# Reading an antibody interface with PMI1171, mutant by mutant

The target is the YcgL domain-containing protein PMI1171 from Proteus mirabilis.

Target sequence: MKMICAIYRSTKRDQTYLYIEKKDDFSRIPEELLQSFGEPQFAMLLDLAQRQRLANADIEKVKQALTDQGFYLQVPPPVESMLNAYLDELKNSEKTE

Starting Fv, with heavy (HC) and light (LC) chains each numbered sequentially: VH: EVQLVQSGAEVKKPGASVKVSCKASGYTFTKASMHWVRQAPGQGLEWIGYIYPKSGGTTYRRKFQGRVTMTADTSTSTVYMELSSLRSEDTAVYYCARVRDGEGGFGYWGQGTLVTVSS VL: DVQVTQSPSSLSASVGDRVTITCRSSQSSEESDADEFFSWYLHKPGKAPQLLIYENDDRASGVPDRFSGSGSGTDFTLTISSLQPEDFATYYCQQDYSPSYTFGQGTKVEIK

Folding the sequences together gives this model.
Amino acid sequence: MKMICAIYRSTKRDQTYLYIEKKDDFSRIPEELLQSFGEPQFAMLLDLAQRQRLANADIEKVKQALTDQGFYLQVPPPVESMLNAYLDELKNSEKTE
Amino acid sequence: EVQLVQSGAEVKKPGASVKVSCKASGYTFTKASMHWVRQAPGQGLEWIGYIYPKSGGTTYRRKFQGRVTMTADTSTSTVYMELSSLRSEDTAVYYCARVRDGEGGFGYWGQGTLVTVSS
Amino acid sequence: DVQVTQSPSSLSASVGDRVTITCRSSQSSEESDADEFFSWYLHKPGKAPQLLIYENDDRASGVPDRFSGSGSGTDFTLTISSLQPEDFATYYCQQDYSPSYTFGQGTKVEIK
């Protein structure tokens, strides 16, 4: 009942993470992706079976990608999307008060 | 089949440097990190650090920062570990190791290289 | 760096005995929310270490089923259900925590 993944941070691209099946094993990652990702820096191991959600990724998409292709690439959200989320927080704060 | 073949035994004096090689075969060299682990006589296993061969990026255990340098030669599929300012306590068997396919621990090991530091 | 402590440092046992070795990390990072995972190795003089267990309880390829791993949090256990003559060796746990890959100090299993 385990689904463990290793998470690596990109040194080349901000807020970009690579989830792989086994720590230190990049054999299932496309060469072009490794090139653009840069040097992977190990961040952590997680058991995805113990969690219902992830802070910055859709856990079901992560599980599916690991099953289907052996990796998941997390990219930062678009800047405009982040601005909209901030503006929504401001609206909610004013409404509450 | 994955194989890790290390260079032969070395005898060094205190203050010198040693460079141990680990030639890899049987897998895509740039797609797996290589770790170094040592064992001094009568002591336990000690992790030294790893190198990501595609970029040459390294991470060293803090104890070795400043004395160890790891490099990779992708044209020969060989990783090197150099340890400088040798002391008698650096006498050990040095291993390269990597994760075994489909497993989470170090399933592949080199045969080990004895480095002896003595006057 | 995380400290990893094995217990016992050595033990004497006979063929057929059940052997239990424990491993404890000093602490995982609560702020990272990272899970803790341990591997177990067998080591005999003159040979490279051999992986037995990874990710707490997964048996490595070719390892007999008398070897099992268990535990959670900071406490982990290797069990040998029925000790065989080839099992007299030194055993190491390894906590796989960024940025270190700290090994325990080892447990020597000797013939009684």
């Amino acid at each position: 009942m385990k689904m463990i993944c290793a998470i690596y941070r990109s040194t080349k691209r901000d807020q970009t993470y690579l989830y792989i099946e086994k720590k230190d094993d990049f054999s299932r990652i496309p060469e072009e992706l490794l090139q653009s990702f840069g040097e992977p820096q190990f961040a952590m191991l997680l058991d995805l079976a113990q969690r219902q959600r992830l802070a910055n990724a859709d856990i079901e998409k992560v599980k599916q990608a690991l099953t289907d292709q052996g990796f998941y690439l997390q990219v930062p959200p678009p800047v405009e999307s982040m601005l909209n989320a901030y503006l929504d927080e401001l609206k909610n704060s004013e409404k509450t008060e | 089949e994955v194989q890790l073949v290390q260079s032969g035994a070395e005898v060094k004096k205190p203050g010198a440097s040693v460079k141990v090689s680990c030639k890899a075969s049987g897998y895509t060299f740039t797609k797996a990190s290589m770790h170094w682990v040592r064992q001094a006589p009568g002591q336990g296993l000690e992790w030294i650090g790893y190198i990501y061969p595609k970029s040459g990026g390294t991470t060293y255990r803090r104890k070795f920062q400043g004395r160890v340098t790891m490099t990779a030669d992708t044209s020969t599929s060989t990783v090197y570990m150099e340890l400088s300012s040798l002391r008698s306590e650096d006498t050990a068997v040095y291993y390269c190791a990597r994760v075994r396919d489909g497993e989470g621990g170090f399933g592949y090991w080199g045969q080990g290289t004895l480095v002896t530091v003595s006057s | 760096d995380v400290q990893v402590t094995q217990s016992p440092s050595s033990l004497s046992a006979s063929v057929g005995d059940r052997v239990t070795i424990t491993c404890r990390s000093s602490q995982s990072s609560e702020e990272s929310d990272a899970d803790e995972f341990f591997s177990w190795y067998l080591h005999k003089p003159g040979k490279a270490p051999q992986l037995l267990i990874y990710e707490n309880d997964d048996r490595a390829s070719g390892v007999p089923d008398r070897f099992s791993g268990s535990g959670s949090g900071t406490d982990f256990t290797l069990t040998i259900s029925s000790l065989q003559p080839e099992d007299f060796a030194t055993y190491y746990c390894q906590q796989d925590y960024s940025p270190s890959y700290t090994f325990g100090q080892g447990t020597k299993v000797e013939i009684k």

All structures and outcomes here are computed predictions rather than measurements, so real binding may differ.

## CDR-L1 and CDR-H1

LC D33→W scores far below the starting design. The aspartate in CDR-L1 has a backbone hydrogen bond with target R51, whereas the tryptophan mutant cannot be placed reliably on the target. A bulky ring may disturb the loop, or its negative charge may be missed near the arginine, but there is no dependable structure to check. The start remains the running best.

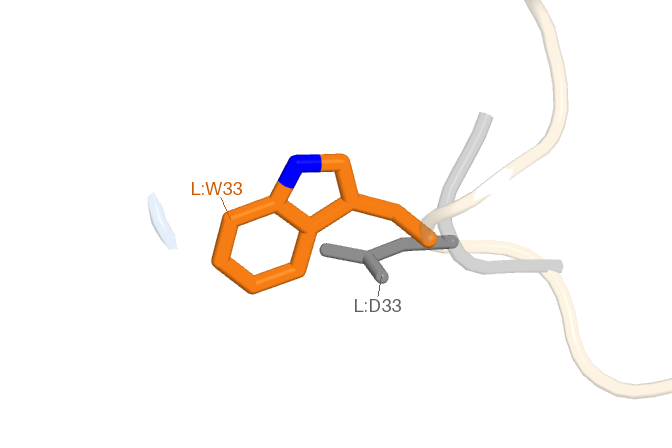
LC D33→W, with no target residue near enough to draw; close-ups show the old side chain in gray, the new one in orange and any target residues in blue. The close-ups each come from a single predicted structure, whose polar contacts are dashed; the discussion ignores those that don't recur across predictions.

With HC A32→Y, computed binding goes up. The alanine in CDR-H1 only grazes target D24 and F26, while the tyrosine lies against target D25 and S27 and hydrogen bonds to D25. It probably helps by covering surface that a methyl group cannot reach. Elsewhere, HC K31 gains a salt bridge to target E31, and the close approach of like charges between HC D101 and target D25 disappears. In exchange, HC Y52 loses touch with target E39, and HC K54 loses its hydrogen bond to target Q35. This mutant becomes the running best.

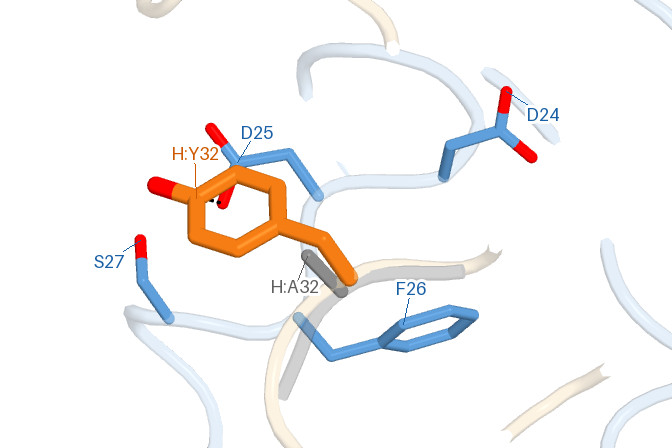
HC A32→Y beside target D24, D25, F26 and S27.

HC H35→E scores about level with the running best and is not kept. The histidine rests against target D24 and hydrogen bonds to it, while glutamate puts a negative charge near that acid. HC Y32 also loses its hydrogen bond to target D25, and LC S98 leaves target F42, although LC Y101 gains a hydrogen bond to target K23. On balance these contacts look unfavorable, so they do not readily explain the tie.

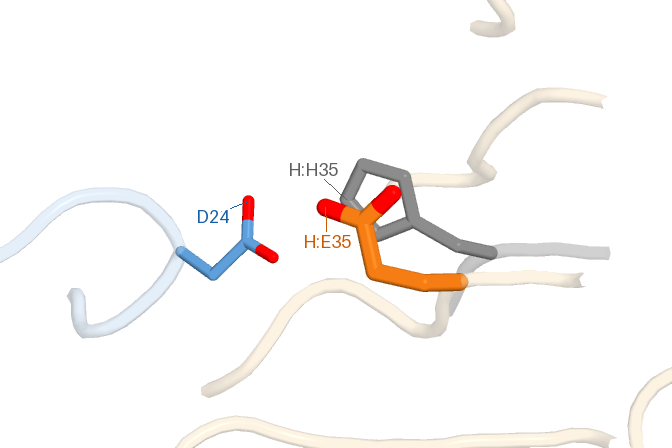
HC H35→E with target D24.

## CDR-H2 and the target around P40

HC Y52→F leaves computed binding about where it was. Both rings sit against target F26 and P40, and the phenylalanine also reaches target L34. This suggests that the hydroxyl contributes little on a largely hydrophobic patch that either aromatic ring can cover. The running best keeps its tyrosine.

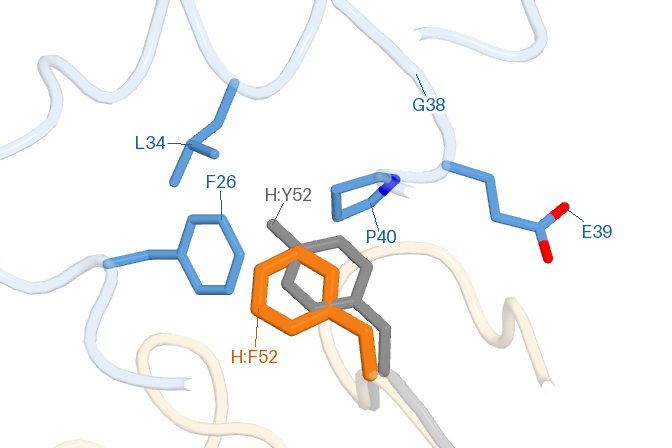
HC Y52→F among target F26, L34, G38, E39 and P40.

Computed binding goes down sharply for HC G57→K, so glycine stays. Either residue makes only marginal contact with target E39, and the lysine forms no salt bridge with it. The distant LC F37 loses its contact with target L46, which hardly explains a drop this large. The loop may need glycine's small size or its freedom to adopt unusual backbone angles.

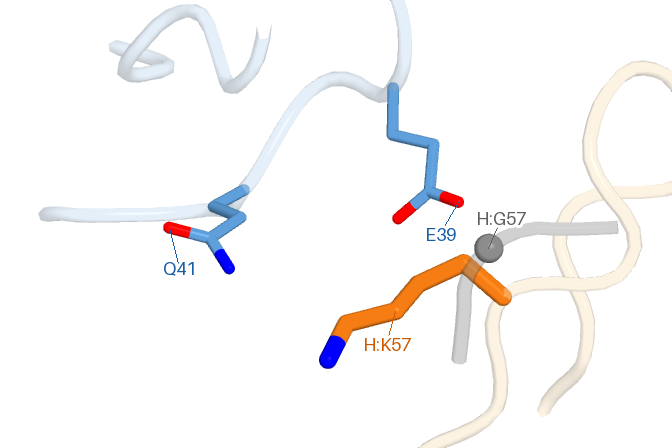
HC G57→K near target E39 and Q41.

## Heavy-chain loops along target K22 to S27

HC G104→Y lands far below the running best and is dropped. This CDR-H3 glycine just brushes target K22 and K23, and with tyrosine there the prediction yields no trustworthy arrangement of the complex. A plausible reading is that the space between loop and target is too tight for an aromatic ring.

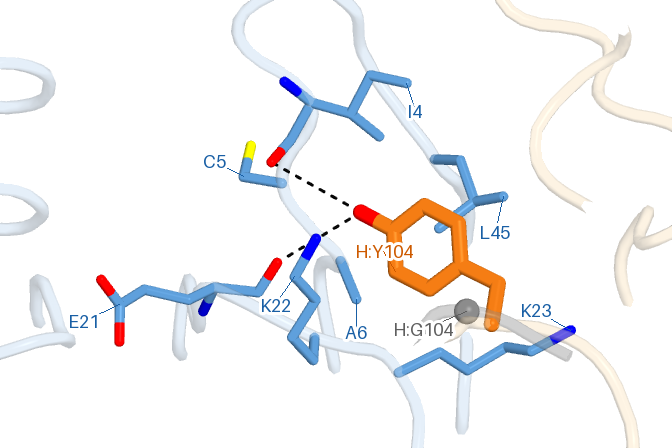
HC G104→Y with surrounding target residues, including I4, K22, K23 and L45.

For HC H35→P, computed binding is essentially unchanged, and histidine is retained. Proline gives up the hydrogen bond and packing with target D24 and makes no lasting contact of its own. Meanwhile, HC Y32 switches its hydrogen bond from target D25 to S27, HC K54 regains its bond to target Q35, and HC V99 reaches target D25. With both glutamate and proline tolerated, the histidine's contact looks dispensable or easily compensated.

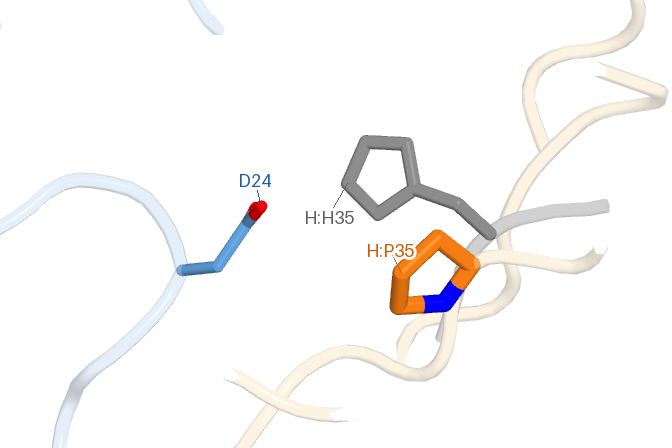
HC H35→P with target D24.

HC G104→A scores above the running best and takes its place. Where glycine skims target K22 and K23, alanine skims only K22, so direct contact does not account for the gain. Farther off, hydrogen bonds appear from HC Y32 to target S27 and from LC Y101 to target K23, while LC F37 lets go of target L46. A methyl group may steady the loop and still fit a space that cannot hold tyrosine.

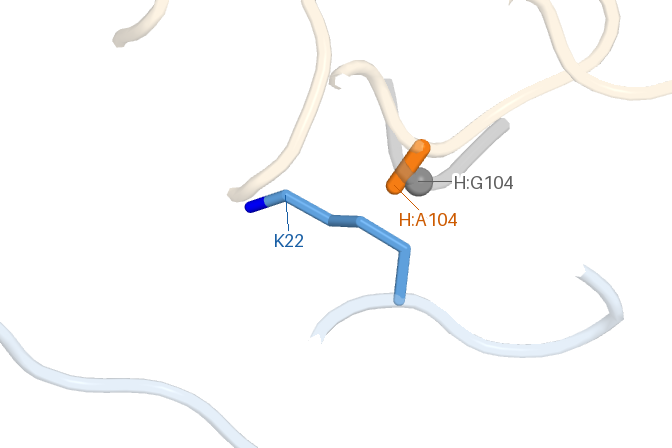
HC G104→A next to target K22.

HC K31→D sends computed binding steeply down and is not carried forward. The lysine lies along target F26, S27 and L34, pairs its backbone with that of F26, and hydrogen bonds to the backbone of target I29. Aspartate keeps only the backbone pairing and the S27 contact. HC Y32 also comes away from target S27, and LC Y101 trades its hydrogen bond to target K23 for contact with target F42. Aspartate is probably too short to span this surface, and its charge may sit poorly near target E31.

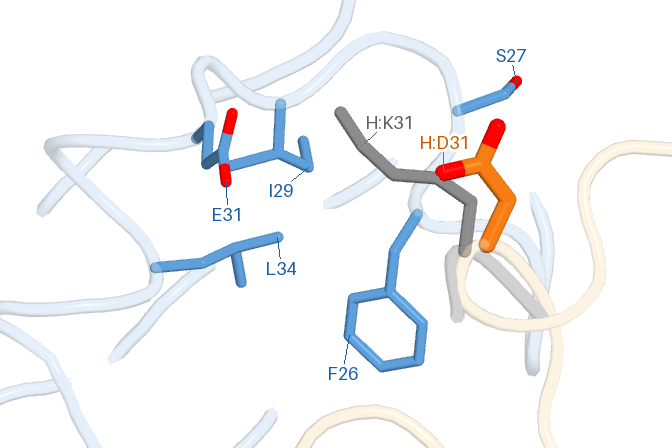
HC K31→D with target F26, S27, I29, E31 and L34.

## Light-chain loops on the target's F42 to D47 strand

The LC S98→W mutant scores below the running best, so serine stays in CDR-L3. Both side chains touch target F42, and the much larger tryptophan finds no additional partner. Putting one aromatic ring beside another evidently does not guarantee a better prediction. The contacts do not explain the loss, though the extra bulk may be awkward to accommodate.

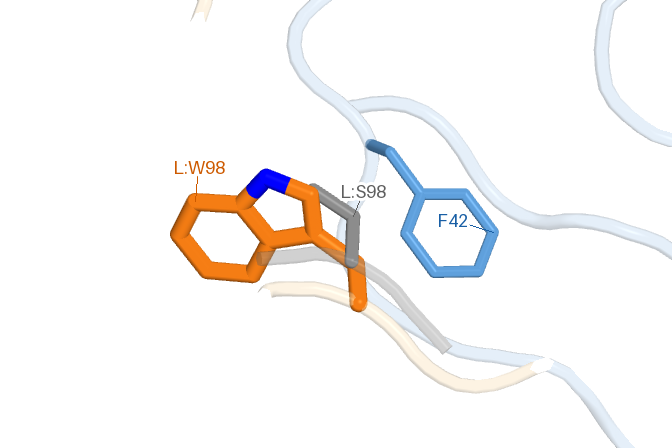
LC S98→W beside target F42.

Computed binding goes down with LC D35→K, which is set aside. The CDR-L1 aspartate pairs its backbone with target L45, rests on L46, hydrogen bonds to the backbone of D47 and forms a salt bridge with R51. Lysine preserves the backbone pairing and leans on target D47, but loses the rest. The hydrogen bonds from LC D33 to target R51 and from LC Y101 to target K23 also disappear. A site offering an arginine and a backbone amide likely suits a carboxylate better than a positive charge.

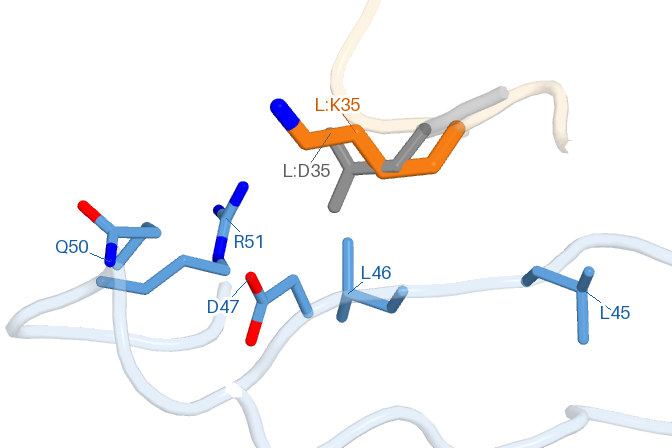
LC D35→K along target L45, L46, D47, Q50 and R51.

## CDR-H1 and CDR-H3 at the target's D24 to I29 loop

HC K31→G scores far below the running best, and lysine is kept. Glycine makes backbone hydrogen bonds with target F26 and S27, but the packing against target F26, S27 and L34 is gone, as is the bond to target I29. Since glycine adds no negative charge, repulsion cannot be the whole story at this position. What glycine and aspartate both lack is lysine's long, positively tipped side chain, the likelier cause of both drops.

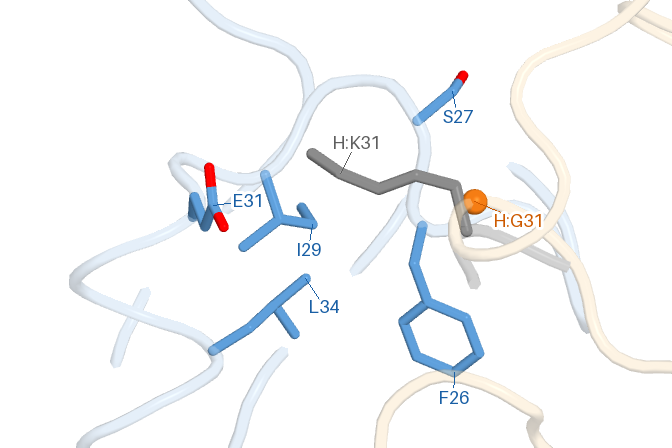
HC K31→G with target F26, S27, I29, E31 and L34.

With HC V99→T, computed binding goes down by a wide margin, leaving valine in place. The two residues are similar in shape, and both rest against target D24. HC Y50 gains a hydrogen bond to the backbone of target F42, while LC Y101 loses its bond to target K23. Those shifts do not explain so large an effect. One possibility is that the position is sheltered from water, making a hydroxyl without a partner costly.

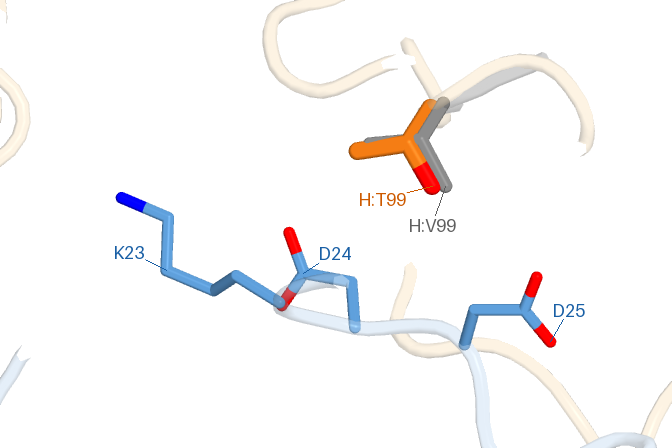
HC V99→T near target K23, D24 and D25.

## CDR-L2 facing target K2 and K22

LC E55→A comes in far below the running best and is discarded. The glutamate forms a salt bridge with target K22, lies against target I4 and has a backbone hydrogen bond with target K2. Alanine retains only glancing contact with K2 and I4, and HC Y32 loses its hydrogen bond to target S27. Both charge and reach probably matter, though this mutation removes them together.

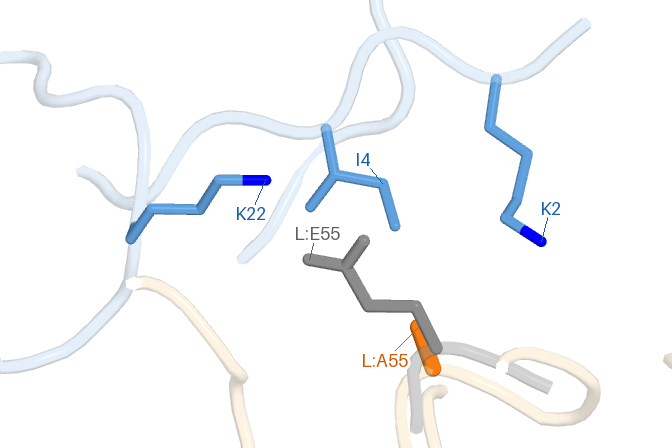
LC E55→A with target K2, I4 and K22.

LC E55→R takes computed binding a long way down, so glutamate remains. In place of the contacts with target K2, I4 and K22, there is no reliable binding geometry to inspect. Arginine would bring a positive charge toward the target's lysines. Taken with the alanine result, this suggests that the site wants an acid and that length alone is no substitute.

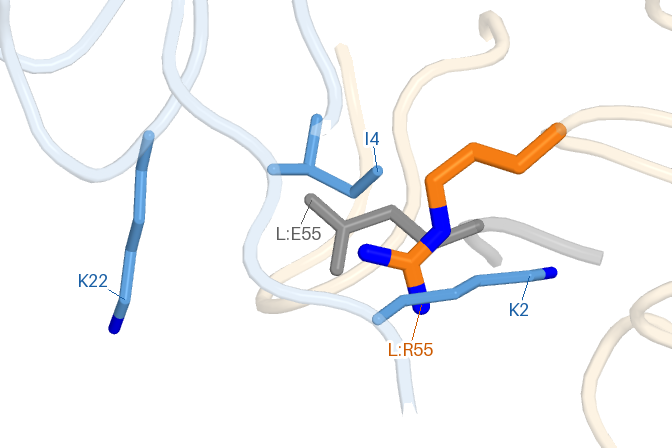
LC E55→R with target K2, I4 and K22.

## CDR-H1 at target D24

HC S33→N scores above the running best and is carried forward. The serine already touches target D24 and pairs with it backbone to backbone. Asparagine preserves both interactions and adds a side-chain hydrogen bond to D24, while LC Y101 gains a hydrogen bond to the same residue. The amide reaches farther than serine's hydroxyl, which plausibly makes it a better donor to this carboxylate.

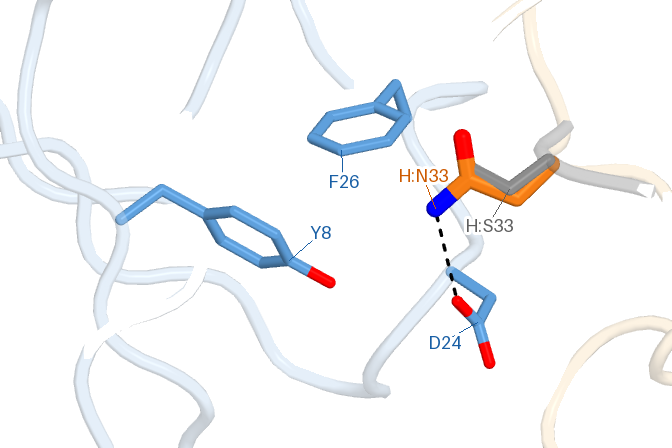
HC S33→N among target Y8, D24 and F26.

## The interface as a whole

The best design overall is HC A32→Y + HC S33→N + HC G104→A, with the light chain unchanged. It scores far above the start, and its interface is predicted with confidence.

Final sequence: VH: EVQLVQSGAEVKKPGASVKVSCKASGYTFTKYNMHWVRQAPGQGLEWIGYIYPKSGGTTYRRKFQGRVTMTADTSTSTVYMELSSLRSEDTAVYYCARVRDGEAGFGYWGQGTLVTVSS VL: DVQVTQSPSSLSASVGDRVTITCRSSQSSEESDADEFFSWYLHKPGKAPQLLIYENDDRASGVPDRFSGSGSGTDFTLTISSLQPEDFATYYCQQDYSPSYTFGQGTKVEIK

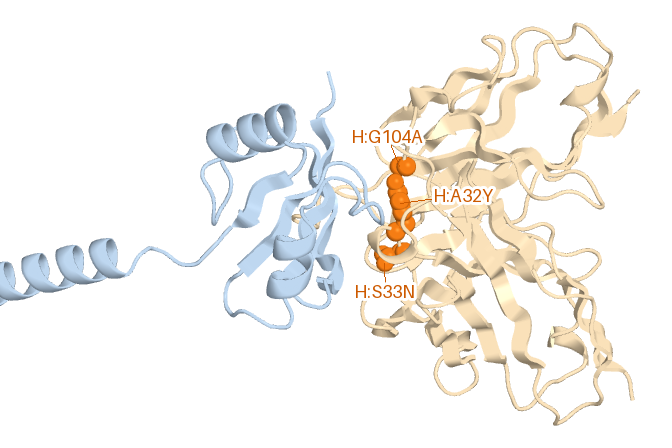
The whole final complex, with the target in pale blue, the binder in pale orange and the side chains that differ from the start as orange spheres.

On the heavy chain, the predictions favor close packing and hydrogen bond donors along the target's D24 to I29 loop. That means a long lysine at HC 31, tyrosine at HC 32 and asparagine at HC 33, supported by a nonpolar valine at HC 99. Either tyrosine or phenylalanine serves at HC 52 against target F26 and P40, and HC 35 tolerates both replacements tried.

On the light chain, they favor acids facing the target's basic residues, particularly LC E55 at target K22 and LC D35 at target R51. The modelled salt bridges from LC D57 and D58 to target K2, and from LC D96 to target K23, fit that pattern, though no mutant tests them.

The predictions disfavor shortening HC K31, putting a hydroxyl at HC 99, removing the acid at LC 55 and reversing the charge at LC 35 or 55. They also favor keeping bulk out of several lightly contacting positions: aspartate at LC 33 and serine at LC 98 over tryptophan, glycine over lysine at HC 57, and at HC 104 an alanine, with no aromatic ring.